Side-chain edits in a minibinder against a DUF393 domain-containing protein

The target is a DUF393 domain-containing protein from a Flavobacteriaceae bacterium.

Target sequence: MRFLIYDDECDFCCSIVRKLTSLSSKSGITYIPLKSPKGEELRNYYNLQNVNSVIYLDGKDNIYIKAIAVLNVFRIMKFPYNLIYLFKIFPVSVLNFIYDFIAKNRMKIK

Starting binder sequence: MREFILKVKKLFRKVMKKLYKQKVKKIKKEAKKEIKEVKKKLKGKEAKKKIKKIKKEAKKKIKKLKKKYKFEMKIMKFQFSILLRYADA

All structures and outcomes here are computed predictions, and none has been tested by experiment.

The first trial changes binder Leu11, which lies in the first helix against target Ile98, Phe101 and Met107, to Ala. For this edit the predicted consequence is that binding worsens greatly. No reliable bound arrangement emerges. A methyl group probably cannot fill the hydrophobic space that leucine occupies, and the starting design remains the running best.

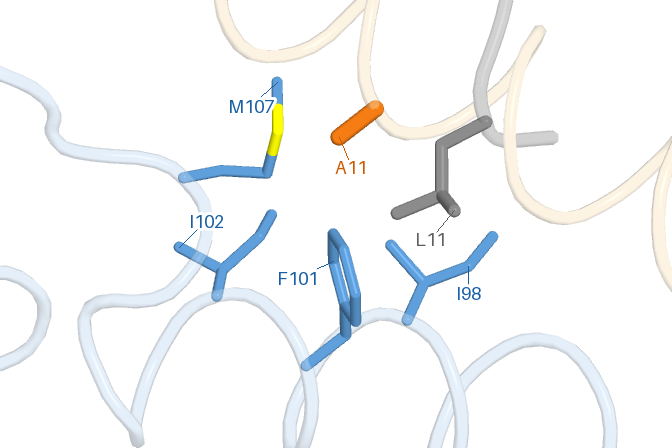
Leu11 to Ala beside target Ile98, Phe101, Ile102 and Met107, with the old side chain gray, the new one orange and the target's residues blue. Here and below, any dashes link polar atoms that lie close in one sampled model; the description keeps to bonds found in a majority of the models.

Binder Val15, one helical turn along, rests on target Val94 and Phe97. Val15 to Gly, applied to this binder, yields a tighter predicted binder of the target. The glycine only grazes target Phe97, Ile98 and Phe101, and the binder repositions. Its Met1 reaches target Tyr81, its Phe4 trades target Met107 for Ile16, and its Leu11 moves from target Ile98 and Phe101 to Ile102. Glycine usually costs helix stability, but removing the side chain may let this helix settle more favorably. The edit is carried forward.

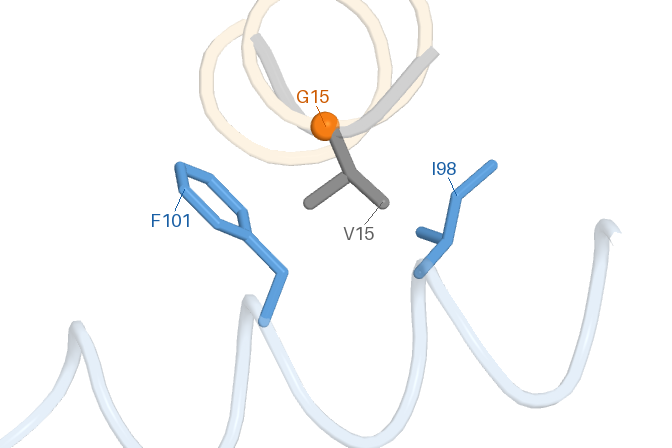
Val15 to Gly, with target Ile98 and Phe101.

The next trial combines Leu11 to Met, Leu19 to Glu and Ile75 to Thr. Binder Leu11 now touches target Ile102, Asn105 and Ile109, binder Leu19 touches target Val94 and Phe97, and binder Ile75, in the second helix, touches target Phe90. The triple substitution sharply reduces predicted affinity for the target. The complex has no dependable pose, and the edits are dropped. Two of them put polar groups against nonpolar surface, a plausible cost, though the trial cannot apportion blame.

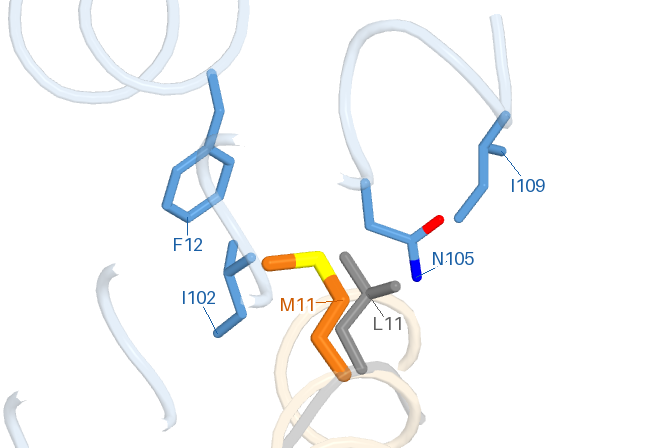
Leu11 to Met, with target Phe12, Ile102, Asn105 and Ile109.

Leu19 to Glu is then paired with Phe80 to Trp. The binder's leucine covers target Val94 and Phe97, and its phenylalanine, in the second helix, meets target Phe87. Following these edits, the target is expected to be bound far worse than by the running best. Again the binder finds no convincing placement. Burying a carboxylate or accommodating a larger ring could each be responsible, and neither edit is kept.

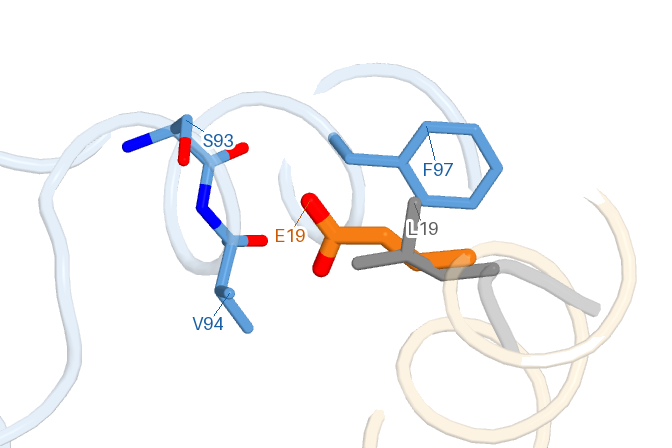
Leu19 to Glu, with target Ser93, Val94 and Phe97.

Binder Lys18 lies along the rings of target Phe97 and Phe101, and the edit is Lys18 to Tyr. According to the prediction, this variant binds the target far worse than the running best. With no trustworthy pose, the cause is uncertain. Lysine offers a flexible hydrocarbon stem and a charge that can interact with aromatic faces or stay in water, which a rigid ring may be unable to imitate. Lysine stays.

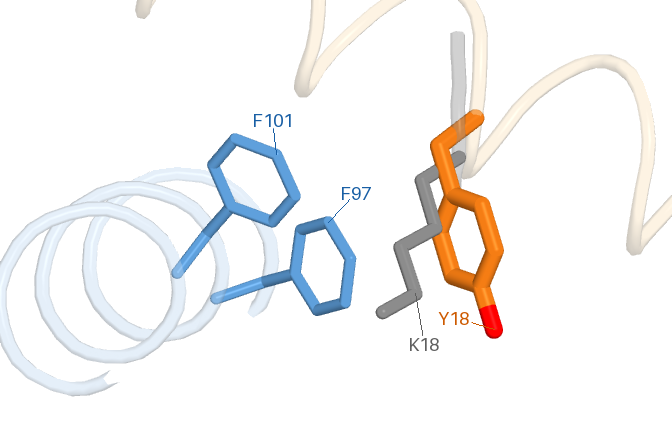
Lys18 to Tyr, with target Phe97 and Phe101.

Leu19 to Ile alters only the branching of the binder side chain that contacts target Val94 and Phe97. The predicted binding outlook is strongly negative. No well-defined complex results, so hydrophobicity alone is apparently insufficient here. Isoleucine branches next to the backbone, which may crowd the helix or misdirect its bulk. The edit is discarded.

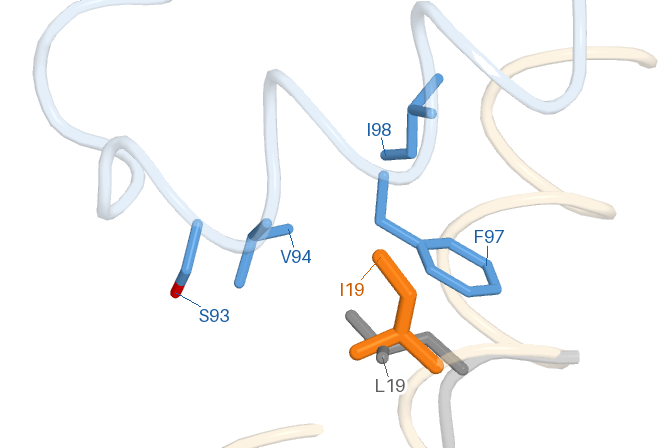
Leu19 to Ile, with target Ser93, Val94, Phe97 and Ile98.

In the second helix, binder Gln79 hydrogen-bonds to the backbone of target Leu86 and leans on target Phe87. It is Gln79 to Tyr that is examined here, and predicted binding improves. The hydrogen bond goes, but the ring lies against target Leu86, Phe87, Ile89 and Phe90. As the binder shifts, its Phe12 gains target Phe90 and Val94, and its Leu11 exchanges target Ile102 for Phe101, while its Met1 and Phe4 leave target Tyr81 and Ile16, respectively. Covering this nonpolar patch seems worth more than the polar bond. The variant becomes the running best.

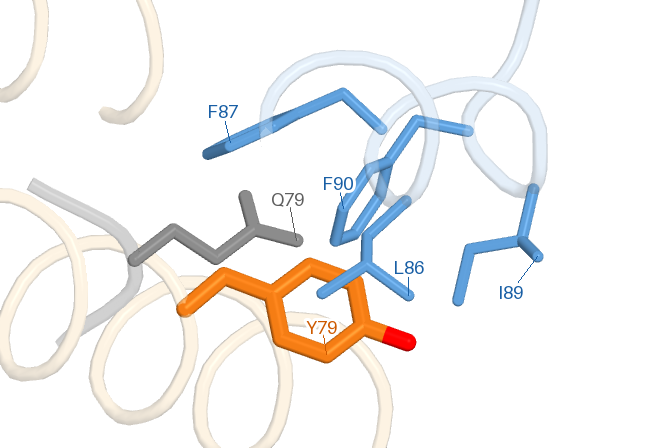
Gln79 to Tyr, with target Leu86, Phe87, Ile89 and Phe90.

Binder Leu19 now sits on target Pro91 and Val94, binder Ile75 on target Ile89 and Phe90, and binder Met76 on target Phe90. Leu19 to Ala, Ile75 to Ala and Met76 to Leu, applied together, yield a much looser binder in the prediction. The new leucine still reaches target Phe90, but both alanines scarcely meet the target, and binder Tyr86 loses target Leu83. Thinner hydrophobic packing is the likely cost, although no edit is isolated. All are set aside.

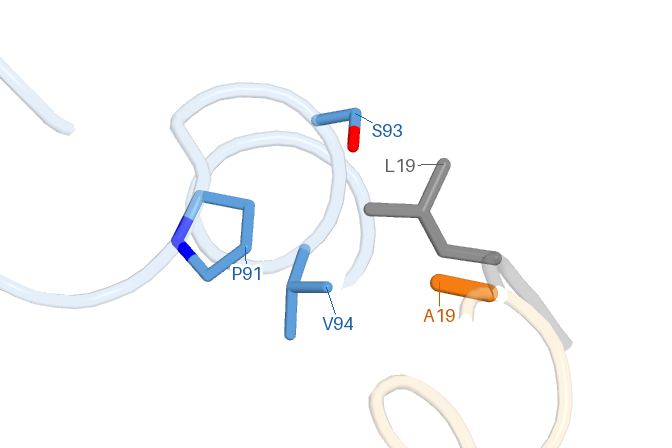
Leu19 to Ala, with target Pro91, Ser93 and Val94.

Leu11 to Met is next tried alone, at a binder position whose partner in the running best is target Phe101. The substitution greatly reduces computed affinity for the target. Methionine actually touches more of the target, reaching Ile98, Phe101 and Ile102, so the contacts do not explain the loss. Since alanine also fares poorly, the site may need leucine's particular size and shape. Leucine is retained.

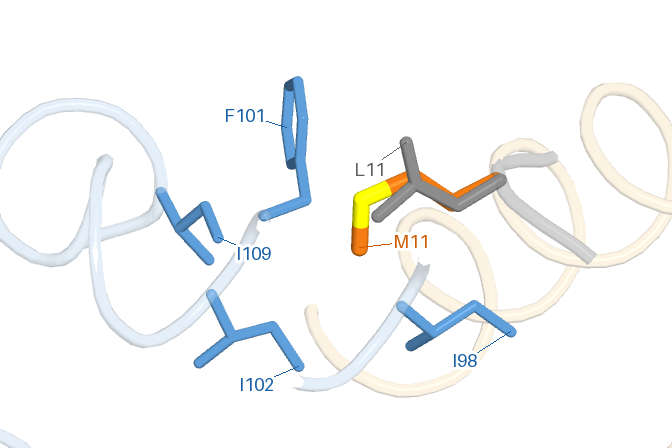
Leu11 to Met, with target Ile98, Phe101, Ile102 and Ile109.

Phe4 to Tyr comes with Leu83 to Ile. Binder Phe4 only brushes target Phe12 and Ile102, while binder Leu83 rests on target Phe87. After these edits, the target is predicted to be bound much worse than by the running best. The tyrosine lies against target Met107 and Ile109, the isoleucine keeps target Phe87, and binder Tyr86 loses target Leu83. These changes offer no clear explanation, and the pair is not kept.

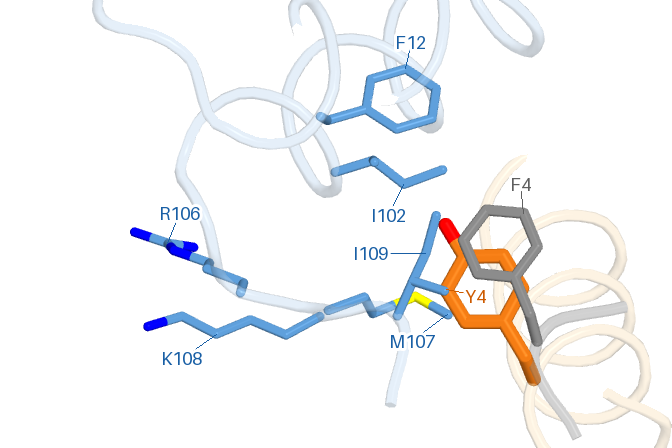
Phe4 to Tyr, with target Phe12, Ile102, Arg106, Met107, Lys108 and Ile109.

Phe4 to Tyr and Phe80 to Tyr add a hydroxyl to each of two binder rings, the first lightly touching target Phe12 and Ile102, the second contacting target Phe87. By the prediction, this variant binds far worse than the running best. It has no credible bound pose. A hydroxyl buried without a hydrogen-bond partner is costly, which could apply at either site. Both phenylalanines stay.

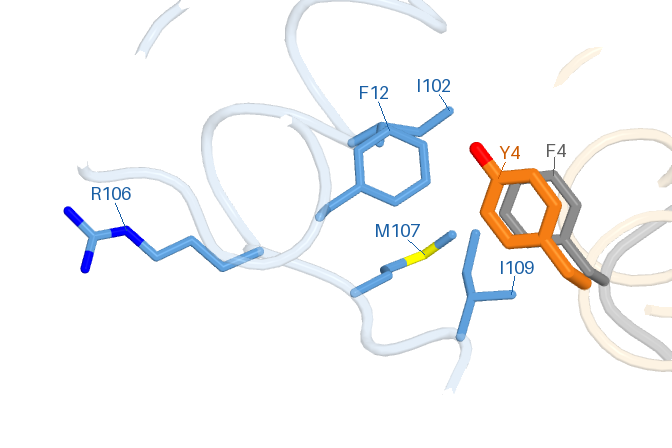
Phe4 to Tyr, with target Phe12, Ile102, Arg106, Met107 and Ile109.

Phe80 to Thr and Tyr86 to Ile replace two aromatics of the binder's second helix, which touch target Phe87 and target Phe79, Pro80 and Leu83, respectively. The computed outlook for binding is strongly negative. Threonine makes no lasting contact and isoleucine keeps only target Pro80, although binder Met16 gains target Pro91. The lost packing on target Phe87 is a plausible cause, but it cannot be separated from the other edit. The running best is unchanged.

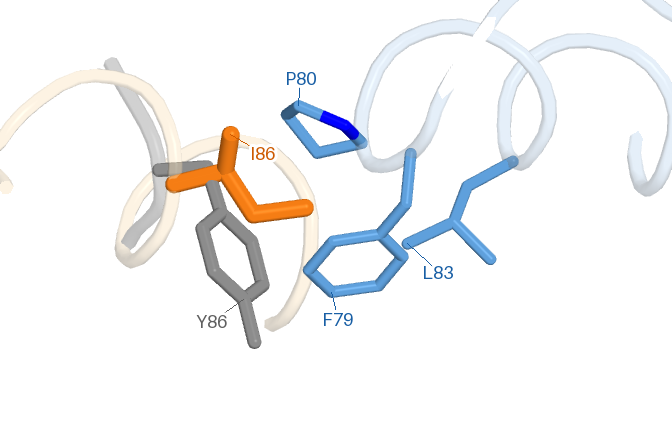
Tyr86 to Ile, with target Phe79, Pro80 and Leu83.

Binder Glu72, also in the second helix, makes only glancing contact with target Phe90. The edit considered here is Glu72 to Met, and modelled binding worsens. Methionine settles on target Phe90 and Val94, but the binder moves. Its Met1 gains target Leu23 and Tyr81 and its Phe4 gains target Ile16, while its Leu11 loses target Phe101 and its Phe12 loses target Phe90 and Val94. The methionine may compete with binder Phe12 for the same surface. It is not adopted.

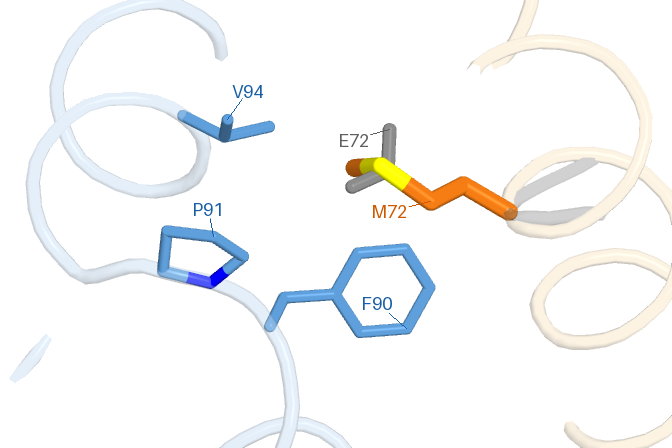
Glu72 to Met, with target Phe90, Pro91 and Val94.

Binder Leu19 contacts target Pro91 and Val94, whereas binder Ala87, near the end of the chain, has no steady partner. Leu19 to Tyr and Ala87 to Ile, applied to this binder, yield a tighter predicted binder. Tyrosine keeps the leucine's partners, isoleucine reaches target Pro80, Tyr81 and Ile84, and binder Phe4 gains target Ile102 and Lys108. Extending the hydrophobic interface at position 87 is an attractive explanation, but either edit may contribute. Both are carried forward.

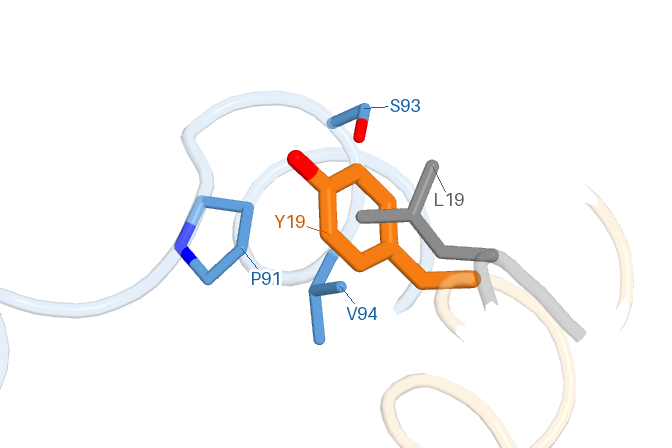
Leu19 to Tyr, with target Pro91, Ser93 and Val94.

Met1 to Asp is combined with Glu72 to Leu. Binder Met1 touches target Lys19 and Ile109, and binder Glu72 skims target Phe90 and Pro91. The double substitution markedly reduces predicted affinity. Aspartate meets target Lys110, leucine lies on target Ile89 and Phe90, and binder Met16 gains target Pro91. However, binder Phe4, Tyr86 and Ile87 lose target Phe12, Phe79 and Pro80, respectively. Charging the first residue may loosen the packing around it, though that edit is not isolated. Neither is kept.

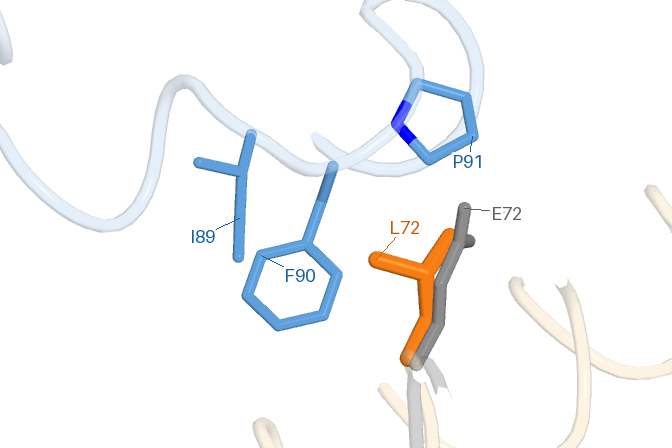
Glu72 to Leu, with target Ile89, Phe90 and Pro91.

Phe12 to Tyr, Gly15 to Phe and Tyr19 to Lys all fall on one face of the binder's first helix. Binder Phe12 nestles among target Phe87, Phe90, Val94, Leu95 and Ile98, binder Gly15 grazes target Val94 and Phe97, and binder Tyr19 covers target Pro91 and Val94. Following these edits, the target is expected to be bound far worse than by the running best. The new tyrosine lacks target Phe87 and Leu95, the phenylalanine meets target Phe97, Ile98 and Phe101, and the lysine hydrogen-bonds to target Ser93. Binder Met16 also loses target Phe90 and Val94. Bulk at position 15 may prop the helix away, consistent with the earlier gain from glycine, but the other edits could matter as much. The set is dropped.

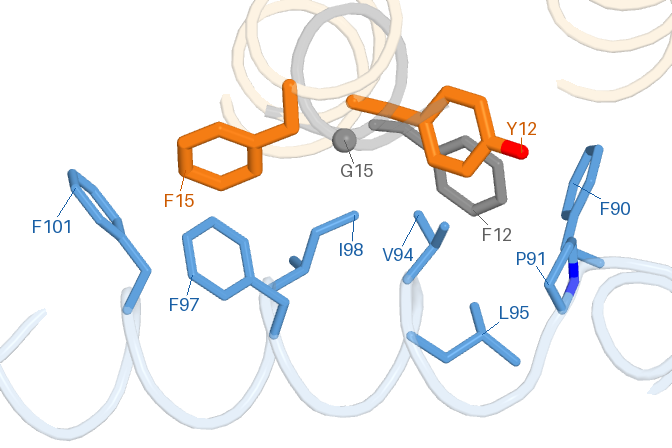
Phe12 to Tyr and Gly15 to Phe, with target Phe90, Pro91, Val94, Leu95, Phe97, Ile98 and Phe101.

Another trial joins Leu11 to Met, Phe12 to Trp and Phe80 to Trp. Binder Leu11 touches target Ile98, Phe101 and Met107, binder Phe12 fills the same hydrophobic site, and binder Phe80 meets target Phe87. According to the prediction, the variant binds worse than the running best. Methionine contacts target Phe101, Ile102 and Asn105, Trp12 keeps its predecessor's partners except target Val94, and Trp80 keeps target Phe87. Binder Met1 and Phe4 also change partners. The larger rings may disturb the fit, but methionine has already proved unfavorable alone. None is retained.

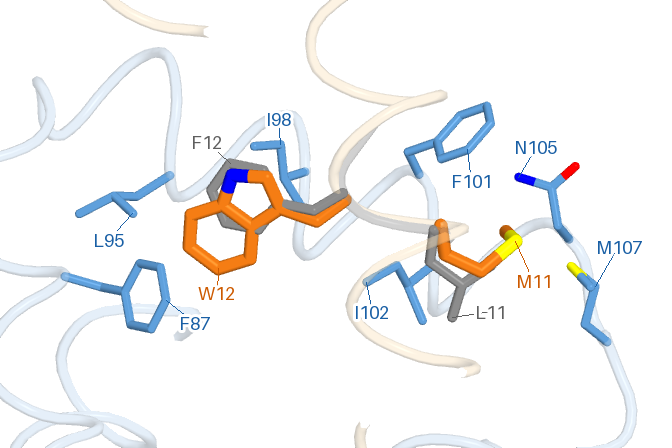
Phe12 to Trp and Leu11 to Met, with target Phe87, Leu95, Ile98, Phe101, Ile102, Asn105 and Met107.

Lys7 to Glu, Glu72 to Leu and Tyr86 to Gly are made together. Binder Lys7 rests on target Met107, binder Glu72 lightly touches target Phe90 and Pro91, and binder Tyr86 lies on target Phe79, Pro80 and Leu83. The predicted binding outlook is positive. Glu7 lies along target Met107, Lys108 and Ile109 and hydrogen-bonds to the backbone of the last two. Leu72 settles on target Phe90 and Pro91, while Gly86 hardly reaches target Pro80. The binder shifts, bringing its Met1 to target Leu23 and Tyr81 and drawing its Phe4 off target Ile102 and Lys108. A carboxylate suits backbone amides in this positively charged tail, but the credit belongs to the combination, particularly as Leu72 also appears in an unfavorable pair. All three edits are kept.

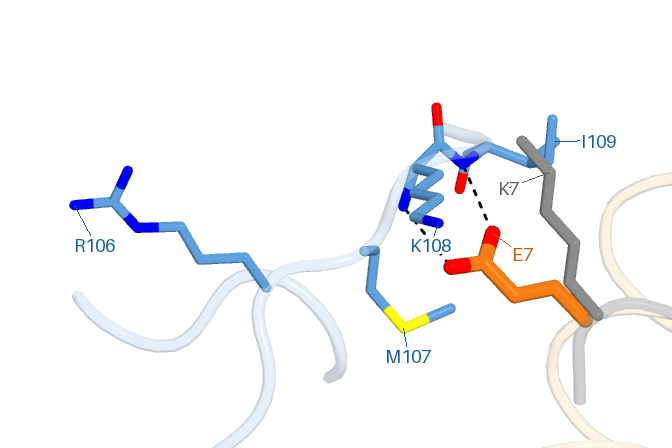
Lys7 to Glu, with target Arg106, Met107, Lys108 and Ile109.

This variant is the overall best. It has a confidently modelled interface and is predicted to bind far better than the starting design, from which it differs by Glu7, Gly15, Tyr19, Leu72, Tyr79, Gly86 and Ile87.

Final binder sequence: MREFILEVKKLFRKGMKKYYKQKVKKIKKEAKKEIKEVKKKLKGKEAKKKIKKIKKEAKKKIKKLKKKYKFLMKIMKFYFSILLRGIDA

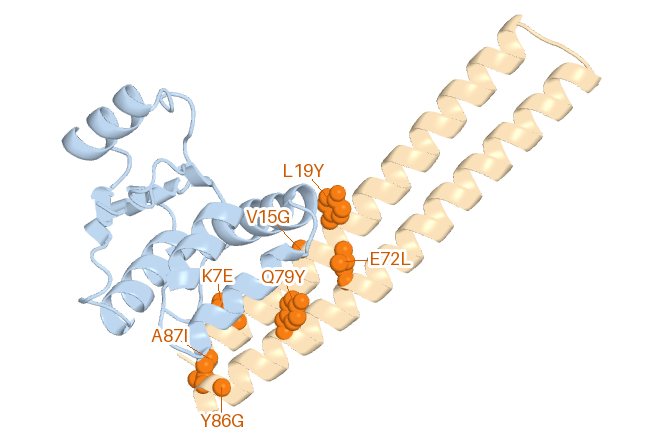
The final complex, with the target pale blue, the binder pale orange and the side chains that differ from the start shown as orange spheres.

The predictions favor a binder that covers the target's hydrophobic surface from Phe87 to Ile102 with closely fitted side chains. On the binder's first helix, that means leucine at 11 against target Ile102, phenylalanine at 12 among target Phe87, Phe90, Leu95 and Ile98, glycine at 15, and lysine at 18 across target Phe97 and Phe101. On the second, it means tyrosine at 79 over target Leu86, Phe87, Ile89 and Phe90, with nonpolar support from binder Ile75, Met76 and Phe80. Favored only as parts of combinations are binder Glu7 at the backbone of the target's tail, binder Tyr19 by target Ser93 and Val94, binder Leu72 on target Phe90, binder Ile87 on target Tyr81, and binder Gly86.

The clearest things to avoid in the binder are alanine or methionine at 11, tyrosine at 18, isoleucine at 19 and methionine at 72. Combinations that add hydroxyls to its interface phenylalanines, or trade its hydrophobic contacts for charged or small side chains, mostly fare poorly too. Extra contacts at an edited residue do not ensure a predicted gain, and what appears to count is how well the two helices sit as a whole.